The starting design was a nanobody of 116 residues, modelled against a chalcone isomerase family protein from Alcanivorax's relative Alloalcanivorax, with all three CDRs and part of its framework touching the target.

Target sequence: MFAVVLCPILSATVGARPFDAMPACSQAEVKALRFITVGRASLHRPDCNTTSPLSAPLRLDFTYYREIPGDAFAKAARKIIKRNLPAVAFKRLASRIDAFNAAYQTIQEGDRYSLDYHADGTLVLLLNGEAVAREKGDDFASAYLSIWFGERPYSDALKAALMDVGS

Starting design: EVQLVESGGGLVQAGGSLRLFCAASGFTSDSIFSAWLRQAPGKRREWVALINQSGKTEYADSVKDRFTISRDNAKNTVSLQMNSLKPEDTAIYFCARLRLDFELLWGQGTQVTVSS

A model of the two together, with the target as the first chain:
């Protein structure tokens, strides 16, 4: 009677994206001008305690209900980042902002943009889970996230809802 | 400065029809969408109909199949055909345009009164 010794081969696969496993810590409607809902946003973090500063890693998801032209995203992003930064800081980032914003595409109802802020300082823009732009640097990522979390964000109501800071 | 000006409001009997028009007083760039909203006495302003850049339309449930939004790009106008009007449709009607930089333009409004 012979014993068959099977050594299991464990394949370590780098298949699960850490961002897909992060819980949604908050959700809110995205409104154009207080009256017209254009989508839904959610903020995903490894730990949903709201007392921590916004830091990598995080994901900001947007699902849209309406067609929005790609150049509308680019124009809005540039305008809002500019108003959140000192002029010198914006000037230093402007070419990187414009290159990243060039990746925006016209979206249809049900399309999803994600921003993934990686621990290594890389910010990735995804359309329906597919990366369409990336830029390295915490300086860039912080500036870009100021669209939603800066002192003069796209919407104070959206910032408050996503931050869930006990308003 | 671009201004939106509504016209075509007035008094109409229930079951009747009106057509509202919204004209831009200046030349505007492309917009994400144009919309009609309304505000009844004592109520919050609500959206009624919208038309996006590609011509796709949406309607609030309360007006679906009775109201039709349309756009004339050559005249830079947006209109709202309102059929089968009800007293509940009595409101000030506003046109709005969401510009590509997400800025909202408003008209001053036009009164629609539907008598029973």
């Amino acid at each position: 009677m012979f014993a068959v010794v099977l050594c299991p081969i464990l394949s370590a696969t780098v298949g699960a994206r850490p961002f897909d496993a992060m819980p949604a810590c908050s959700q809110a409607e995205v409104k154009a001008l207080r009256f017209i809902t254009v989508g839904r946003a959610s903020l995903h973090r490894p730990d949903c305690n709201t007392t921590s500063p916004l830091s990598a890693p995080l994901r900001l998801d947007f699902t849209y209900y309406r067609e929005i032209p790609g150049d509308a995203f680019a124009k809005a992003a540039r305008k809002i980042i500019k108003r959140n930064l000192p002029a010198v800081a914006f000037k230093r980032l402007a070419s990187r902002i414009d290159a990243f914003n060039a990746a925006y595409q016209t979206i249809q109802e049900g399309d999803r943009y994600s921003l993934d802020y990686h621990a290594d300082g890389t910010l990735v823009l995804l359309l329906n889970g597919e990366a369409v732009a990336r830029e390295k640097g915490d300086d860039f990522a912080s500036a870009y996230l100021s669209i939603w979390f800066g002192e003069r964000p796209y919407s104070d109501a959206l910032k408050a809802a996503l931050m869930d800071v006990g308003s | 400065e671009v201004q939106l000006v509504e016209s075509g409001g007035g008094l109409v009997q229930a079951g009747g029809s009106l057509r509202l028009f919204c004209a831009a007083s200046g030349f505007t760039s492309d917009s994400i969408f144009s919309a009609w909203l309304r505000q009844a006495p004592g109520k919050r302003r609500e959206w009624v109909a919208l038309i996006n850049q590609s011509g796709k339309t949406e309607y609030a449930d309360s007006v679906k199949d009775r109201f039709t939004i349309s756009r004339d790009n050559a005249k830079n106008t947006v209109s709202l055909q309102m059929n089968s009007l009800k007293p509940e449709d009595t409101a000030i009607y506003f046109c709005a345009r969401l510009r590509l930089d997400f800025e909202l333009l408003w008209g001053q409004g036009t009164q629609v009164t539907v008598s029973s």

Residues were numbered sequentially along each chain, without an antibody scheme. The binder's framework residues L37, R45, W47 and W106 gathered around target F35 and I36, while its F33, L98 and L104 covered the neighbouring target A32 and L33. CDR2 made polar contacts with target R66, E67 and E109. CDR3 lay along a target helix, with binder F102 on target A72 and A76, and binder D101 and E103 paired with target K79. Every structure and outcome came from computing and comparing complexes, and none was measured.

The first mutant combined N52->K and D101->N, replacing a hydrogen-bond partner of target E67 and a salt-bridge partner of target K79. Predicted binding was far weaker than for the starting design, which remained the working design. No reliable pose emerged. Removing the charge facing K79 may have hurt, but the edits could not be separated.

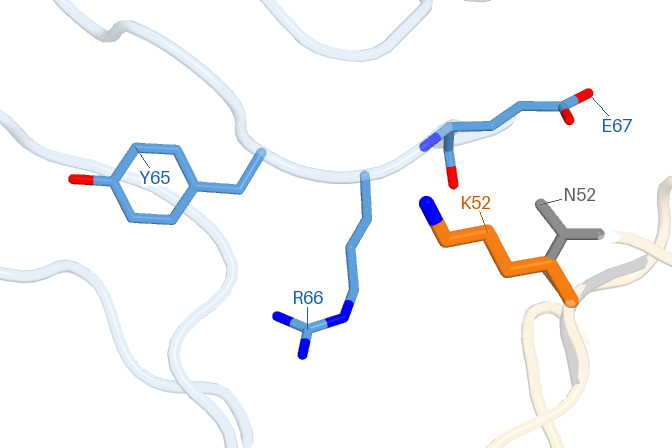
N52->K, laid onto the earlier design's pose, with the old side chain gray, the new one orange, and target Y65, R66 and E67 blue. Throughout, dashed lines are the polar contacts of just the one model drawn; only those that persist from model to model count as bonds in the text.

F33->N and L104->M altered a ring resting on target A32 and I36 and a leucine touching target L33. Modelled binding deteriorated sharply, and the mutant could not be placed with confidence. A small polar amide would plausibly cover this hydrophobic strand poorly, although the methionine may have contributed.

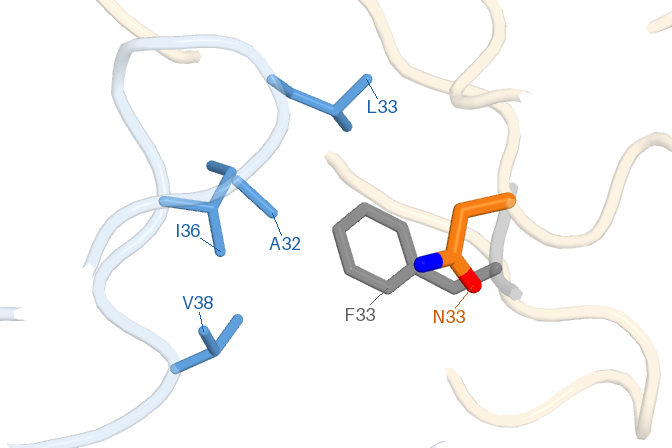
F33->N beside target A32, L33, I36 and V38.

L100->S and L104->F replaced leucines that met target P69 and A72, and target L33, respectively. The pair was predicted to be roughly neutral and was not kept. S100 hydrogen-bonded to target K75, and F104 reached target A32 as well as L33. These gains may only have offset the packing lost with L100.

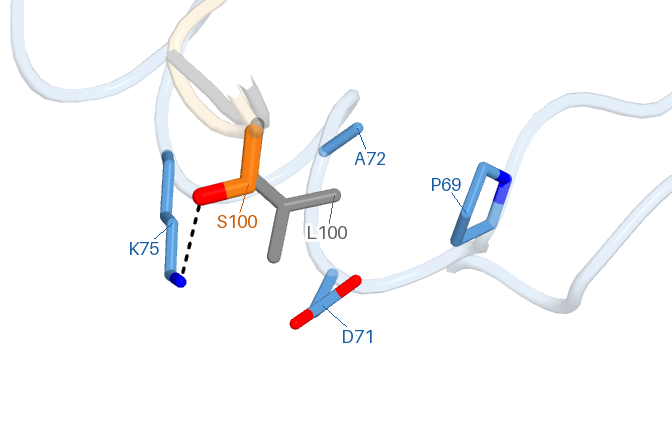
L100->S with target P69, D71, A72 and K75.

S54->Q and F102->L changed a serine hydrogen-bonded to target E67 and a ring lying against target A72, A76 and Y154. The computed result was a regression from the working design. Q54 kept a bond to E67, whereas L102 lost A72. Leucine may have underfilled the space beside the helix, though the longer side chain at 54 could also have been costly.

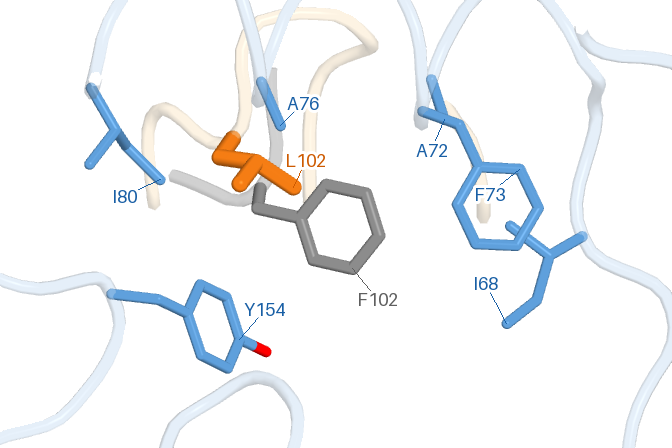
F102->L among target I68, A72, F73, A76, I80 and Y154.

L98->F, at a contact with target A32, was paired with D101->N, at the salt bridge to target K79. Binding strength in the prediction fell far below that of the working design, with no dependable pose. Crowding by the larger ring and loss of the charge pair were both plausible causes.

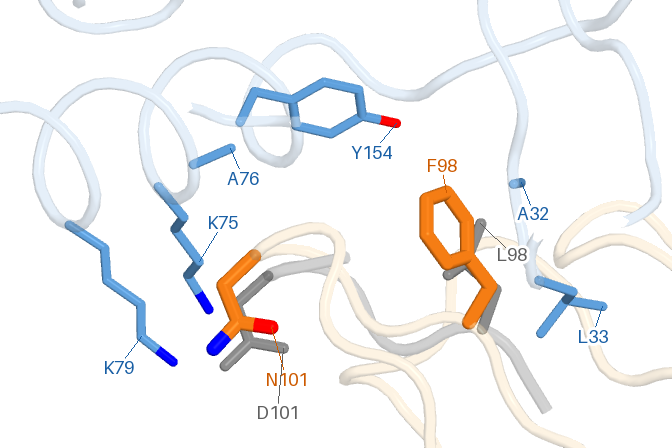
L98->F and D101->N near target A32, L33, K75 and K79.

N52->L and K56->S removed groups that hydrogen-bonded to target E67 and paired with target E109, respectively. Predicted binding persisted about unchanged, and the working design stayed as it was. L52 only grazed target R66 and E67, and S56 found no lasting partner. Either the original polar contacts mattered little or the edits offset each other.

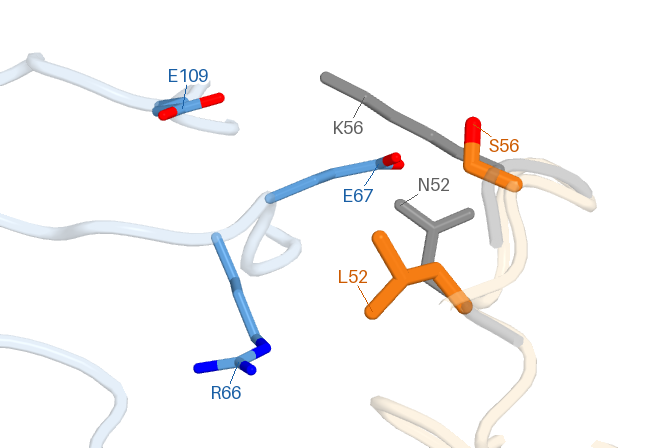
N52->L and K56->S with target R66, E67 and E109.

F33->L and E103->W replaced the ring on target A32 and I36 and a glutamate paired with target K79. This mutant was predicted to be a much worse binder. Its placement was uncertain, so reduced cover of the strand could not be distinguished from the effect of exchanging an acid for a bulky indole.

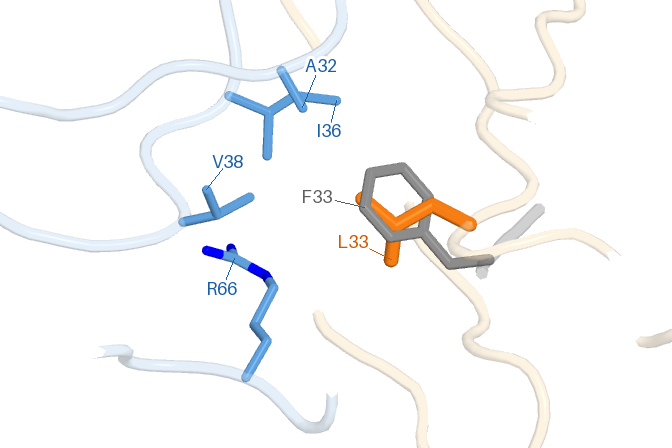
F33->L beside target A32, I36, V38 and R66.

The single edit I32->L rearranged a side chain that sat on target P69 and A72. It produced a modelled regression from the working design. L32 kept P69 but touched target I68 in place of A72. Since the isomers share size and hydrophobicity, the position of the branch probably mattered.

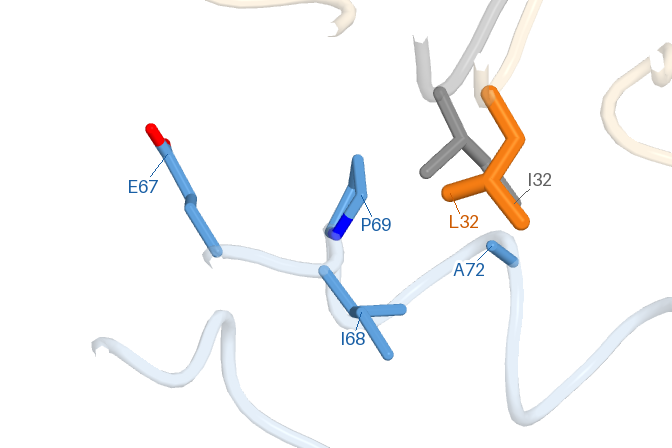
I32->L with target E67, I68, P69 and A72.

L98->F was next combined with D101->S, again altering the contacts with target A32 and K79. Expected binding was far weaker than for the working design, and no trustworthy pose resulted. Neither serine nor asparagine can form a salt bridge, but both accompanied the same phenylalanine, which could itself have caused the loss.

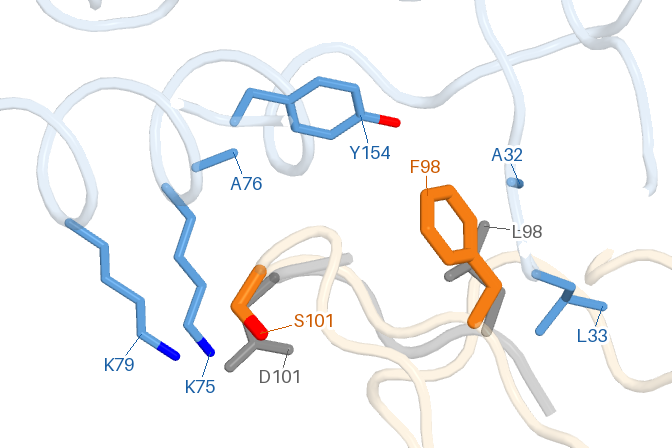
L98->F and D101->S near target A32, L33, K75 and K79.

E58->F and L98->M changed a glutamate that lay against target R66 in a salt bridge and the leucine on target A32. Computed binding deteriorated greatly, leaving no credible pose. Phenylalanine could not balance the arginine's charge, a likely cost, although every mutant altered at 98 had fared badly.

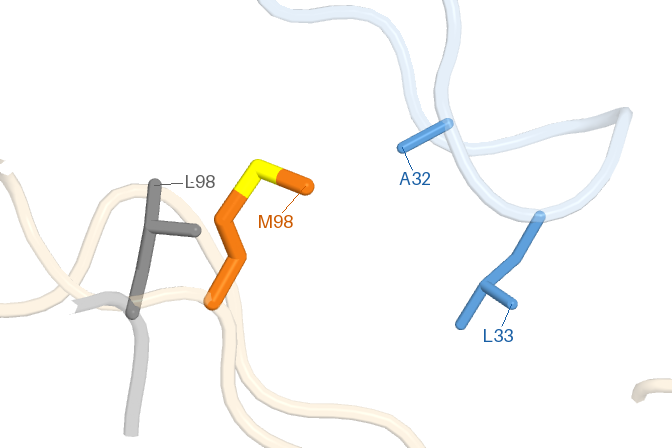
L98->M beside target A32 and L33.

F33->M alone exchanged the ring on target A32 and I36 for a flexible thioether. The change was predicted to be about neutral and was not carried forward. M33 settled against target L33 instead, suggesting that a long hydrophobic side chain could serve here without being aromatic.

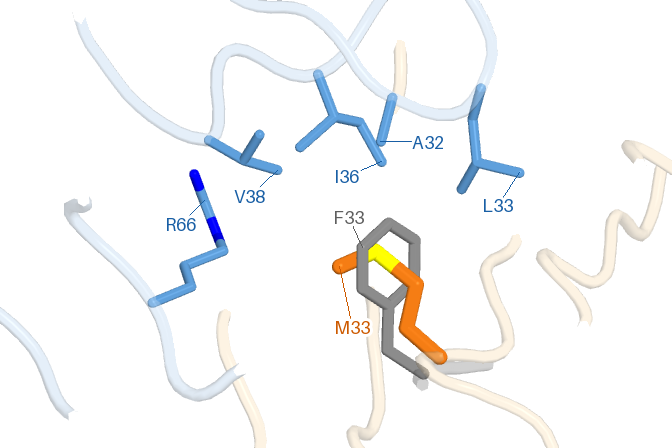
F33->M with target A32, L33, I36, V38 and R66.

S54->L removed the hydroxyl that bonded to target E67. The prediction was a step down from the working design, and the pose was unresolved. The lost bond offered one explanation, but the earlier glutamine mutant had kept it and also declined, so small size may have mattered too.

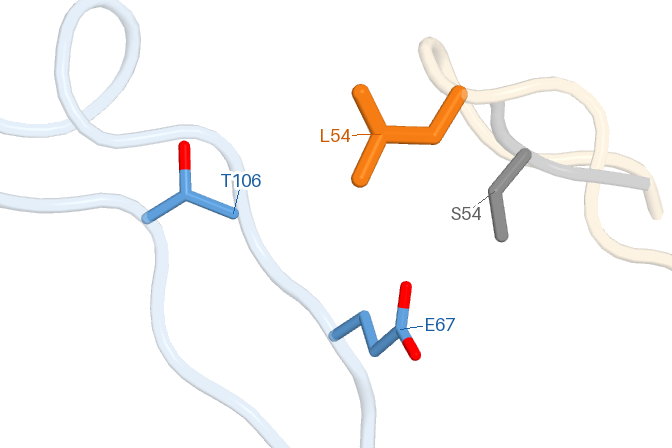
S54->L near target E67 and T106.

I32->V shortened the side chain on target P69 and A72, while Q53->R replaced a glutamine that only brushed P69. Predicted binding strength was higher, and this mutant became the working design. V32 retained P69, and R53 lay against that proline and formed a salt bridge with target D71. Binder F102 also reached target I68. The new charge pair at the start of the helix was a likely contributor, though neither edit was tested alone.

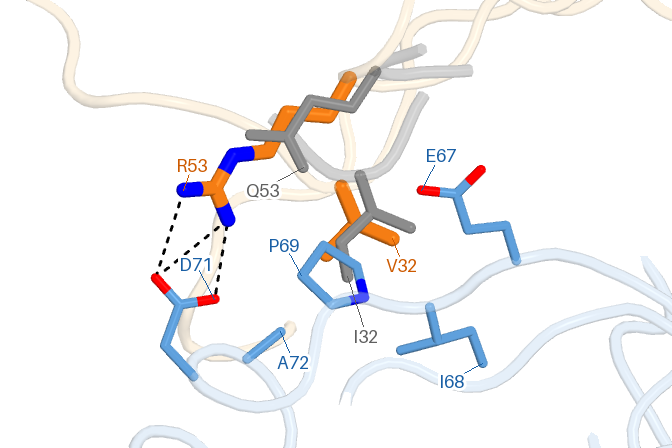
I32->V and Q53->R with target I68, P69, D71 and A72.

On this background, T28->P changed a residue with no persistent target contact, and N52->L one that now scarcely reached target E67. Modelled binding improved, and both edits were carried forward. L52 rested against E67, and the backbone of binder S54 gained a hydrogen bond to the same glutamate. P28 still made no steady contact. Leucine may have helped seat CDR2, or proline may have stiffened CDR1; the earlier neutral mutant containing L52 left the question open.

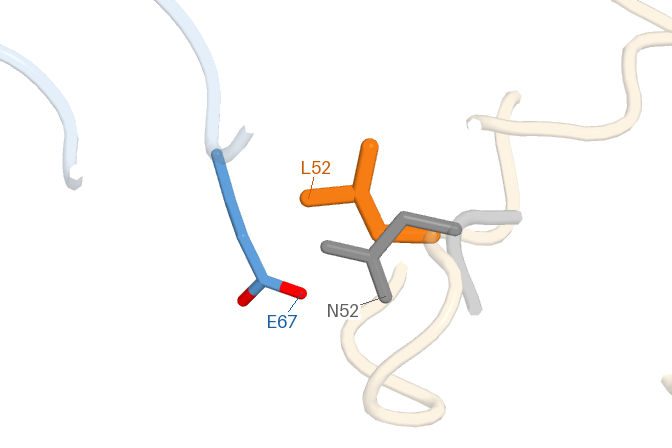
N52->L beside target E67.

L100->V shortened a residue by then only loosely in contact with target A72, K75 and A76. It was computed to be an essentially neutral change and was not retained. V100 sat more closely on A72 and K75, but, as with serine earlier, new contacts brought no clear benefit, suggesting a tolerant position.

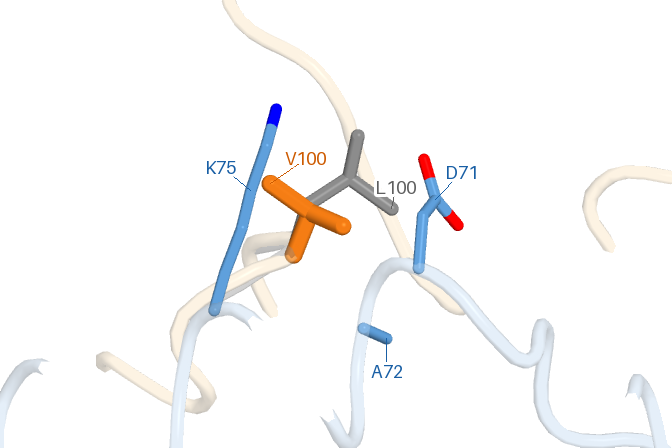
L100->V with target D71, A72 and K75.

V32->I and F33->L altered neighbours that touched target I68 and P69, and target A32 and I36, respectively. The mutant was a predicted regression from the working design. I32 regained target A72 at the expense of I68, and L33 of the binder touched only target L33. Methionine had made the same shift without penalty, so that shift alone did not explain the decline. Leucine's shape or the return to isoleucine may have been responsible.

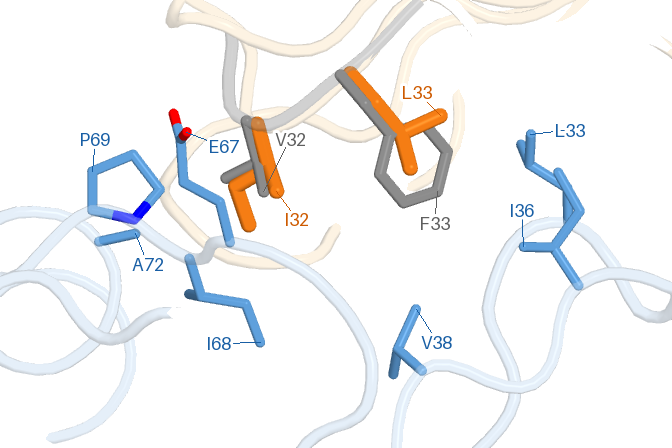
V32->I and F33->L among target L33, I36, I68, P69 and A72.

L104->E put an acid in place of the leucine lying on target L33. Predicted binding strength rose far above that of the working design, and the edit was kept. E104 still lay against L33 and also hydrogen-bonded to its backbone. Glutamate probably suited this loop because its methylenes preserved packing while its carboxylate accepted a bond unavailable to leucine or phenylalanine. The gain came although binder F33 lost target A32 and binder R45 approached the similarly charged target R34.

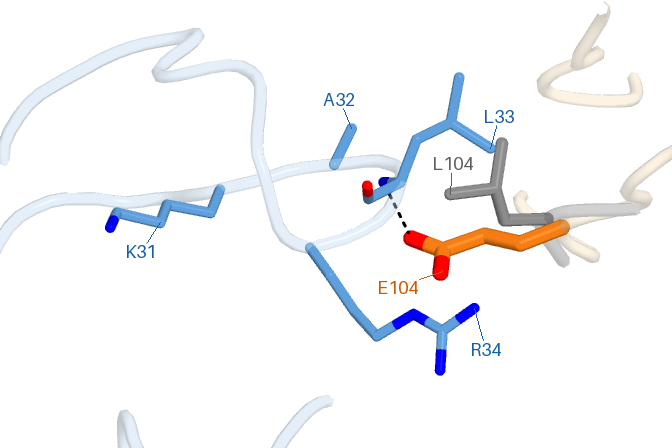
L104->E with target K31, A32, L33 and R34.

This mutant was the best design overall, carrying T28->P, I32->V, N52->L, Q53->R and L104->E. Its interface was modelled with confidence, and it was predicted to bind far better than the starting design.

Final design: EVQLVESGGGLVQAGGSLRLFCAASGFPSDSVFSAWLRQAPGKRREWVALILRSGKTEYADSVKDRFTISRDNAKNTVSLQMNSLKPEDTAIYFCARLRLDFEELWGQGTQVTVSS

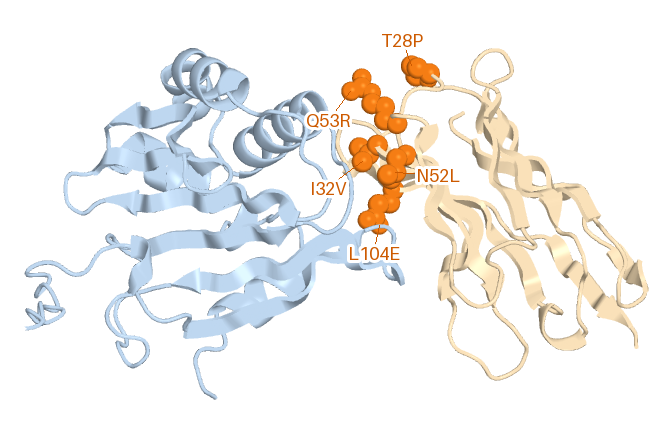
The final complex, with the target pale blue, the binder pale orange, and side chains differing from the start as orange spheres.

Taken together, the predictions favored a binder that covered the target's hydrophobic stretch from A32 to V38 with its framework, L98 and a phenylalanine or methionine at 33, and that engaged the backbone of target L33 through glutamate at 104, the only gain traced to a single edit. Around target R66 to D71, they favored valine at binder position 32, leucine at 52, arginine at 53, a small hydrogen-bonding serine at 54 and an acid at 58. Along the helix, they favored an aromatic ring at binder position 102 and an acid at 101 facing target K79, while position 100 appeared permissive. Most of these preferences rested on paired edits. The clearest things to avoid were leucine at binder position 32 or 54, each unfavorable alone. With less certainty about the individual cause, the predictions also disfavored asparagine or leucine at 33, replacing L98, shrinking F102, and removing the acids that faced target R66 and K79.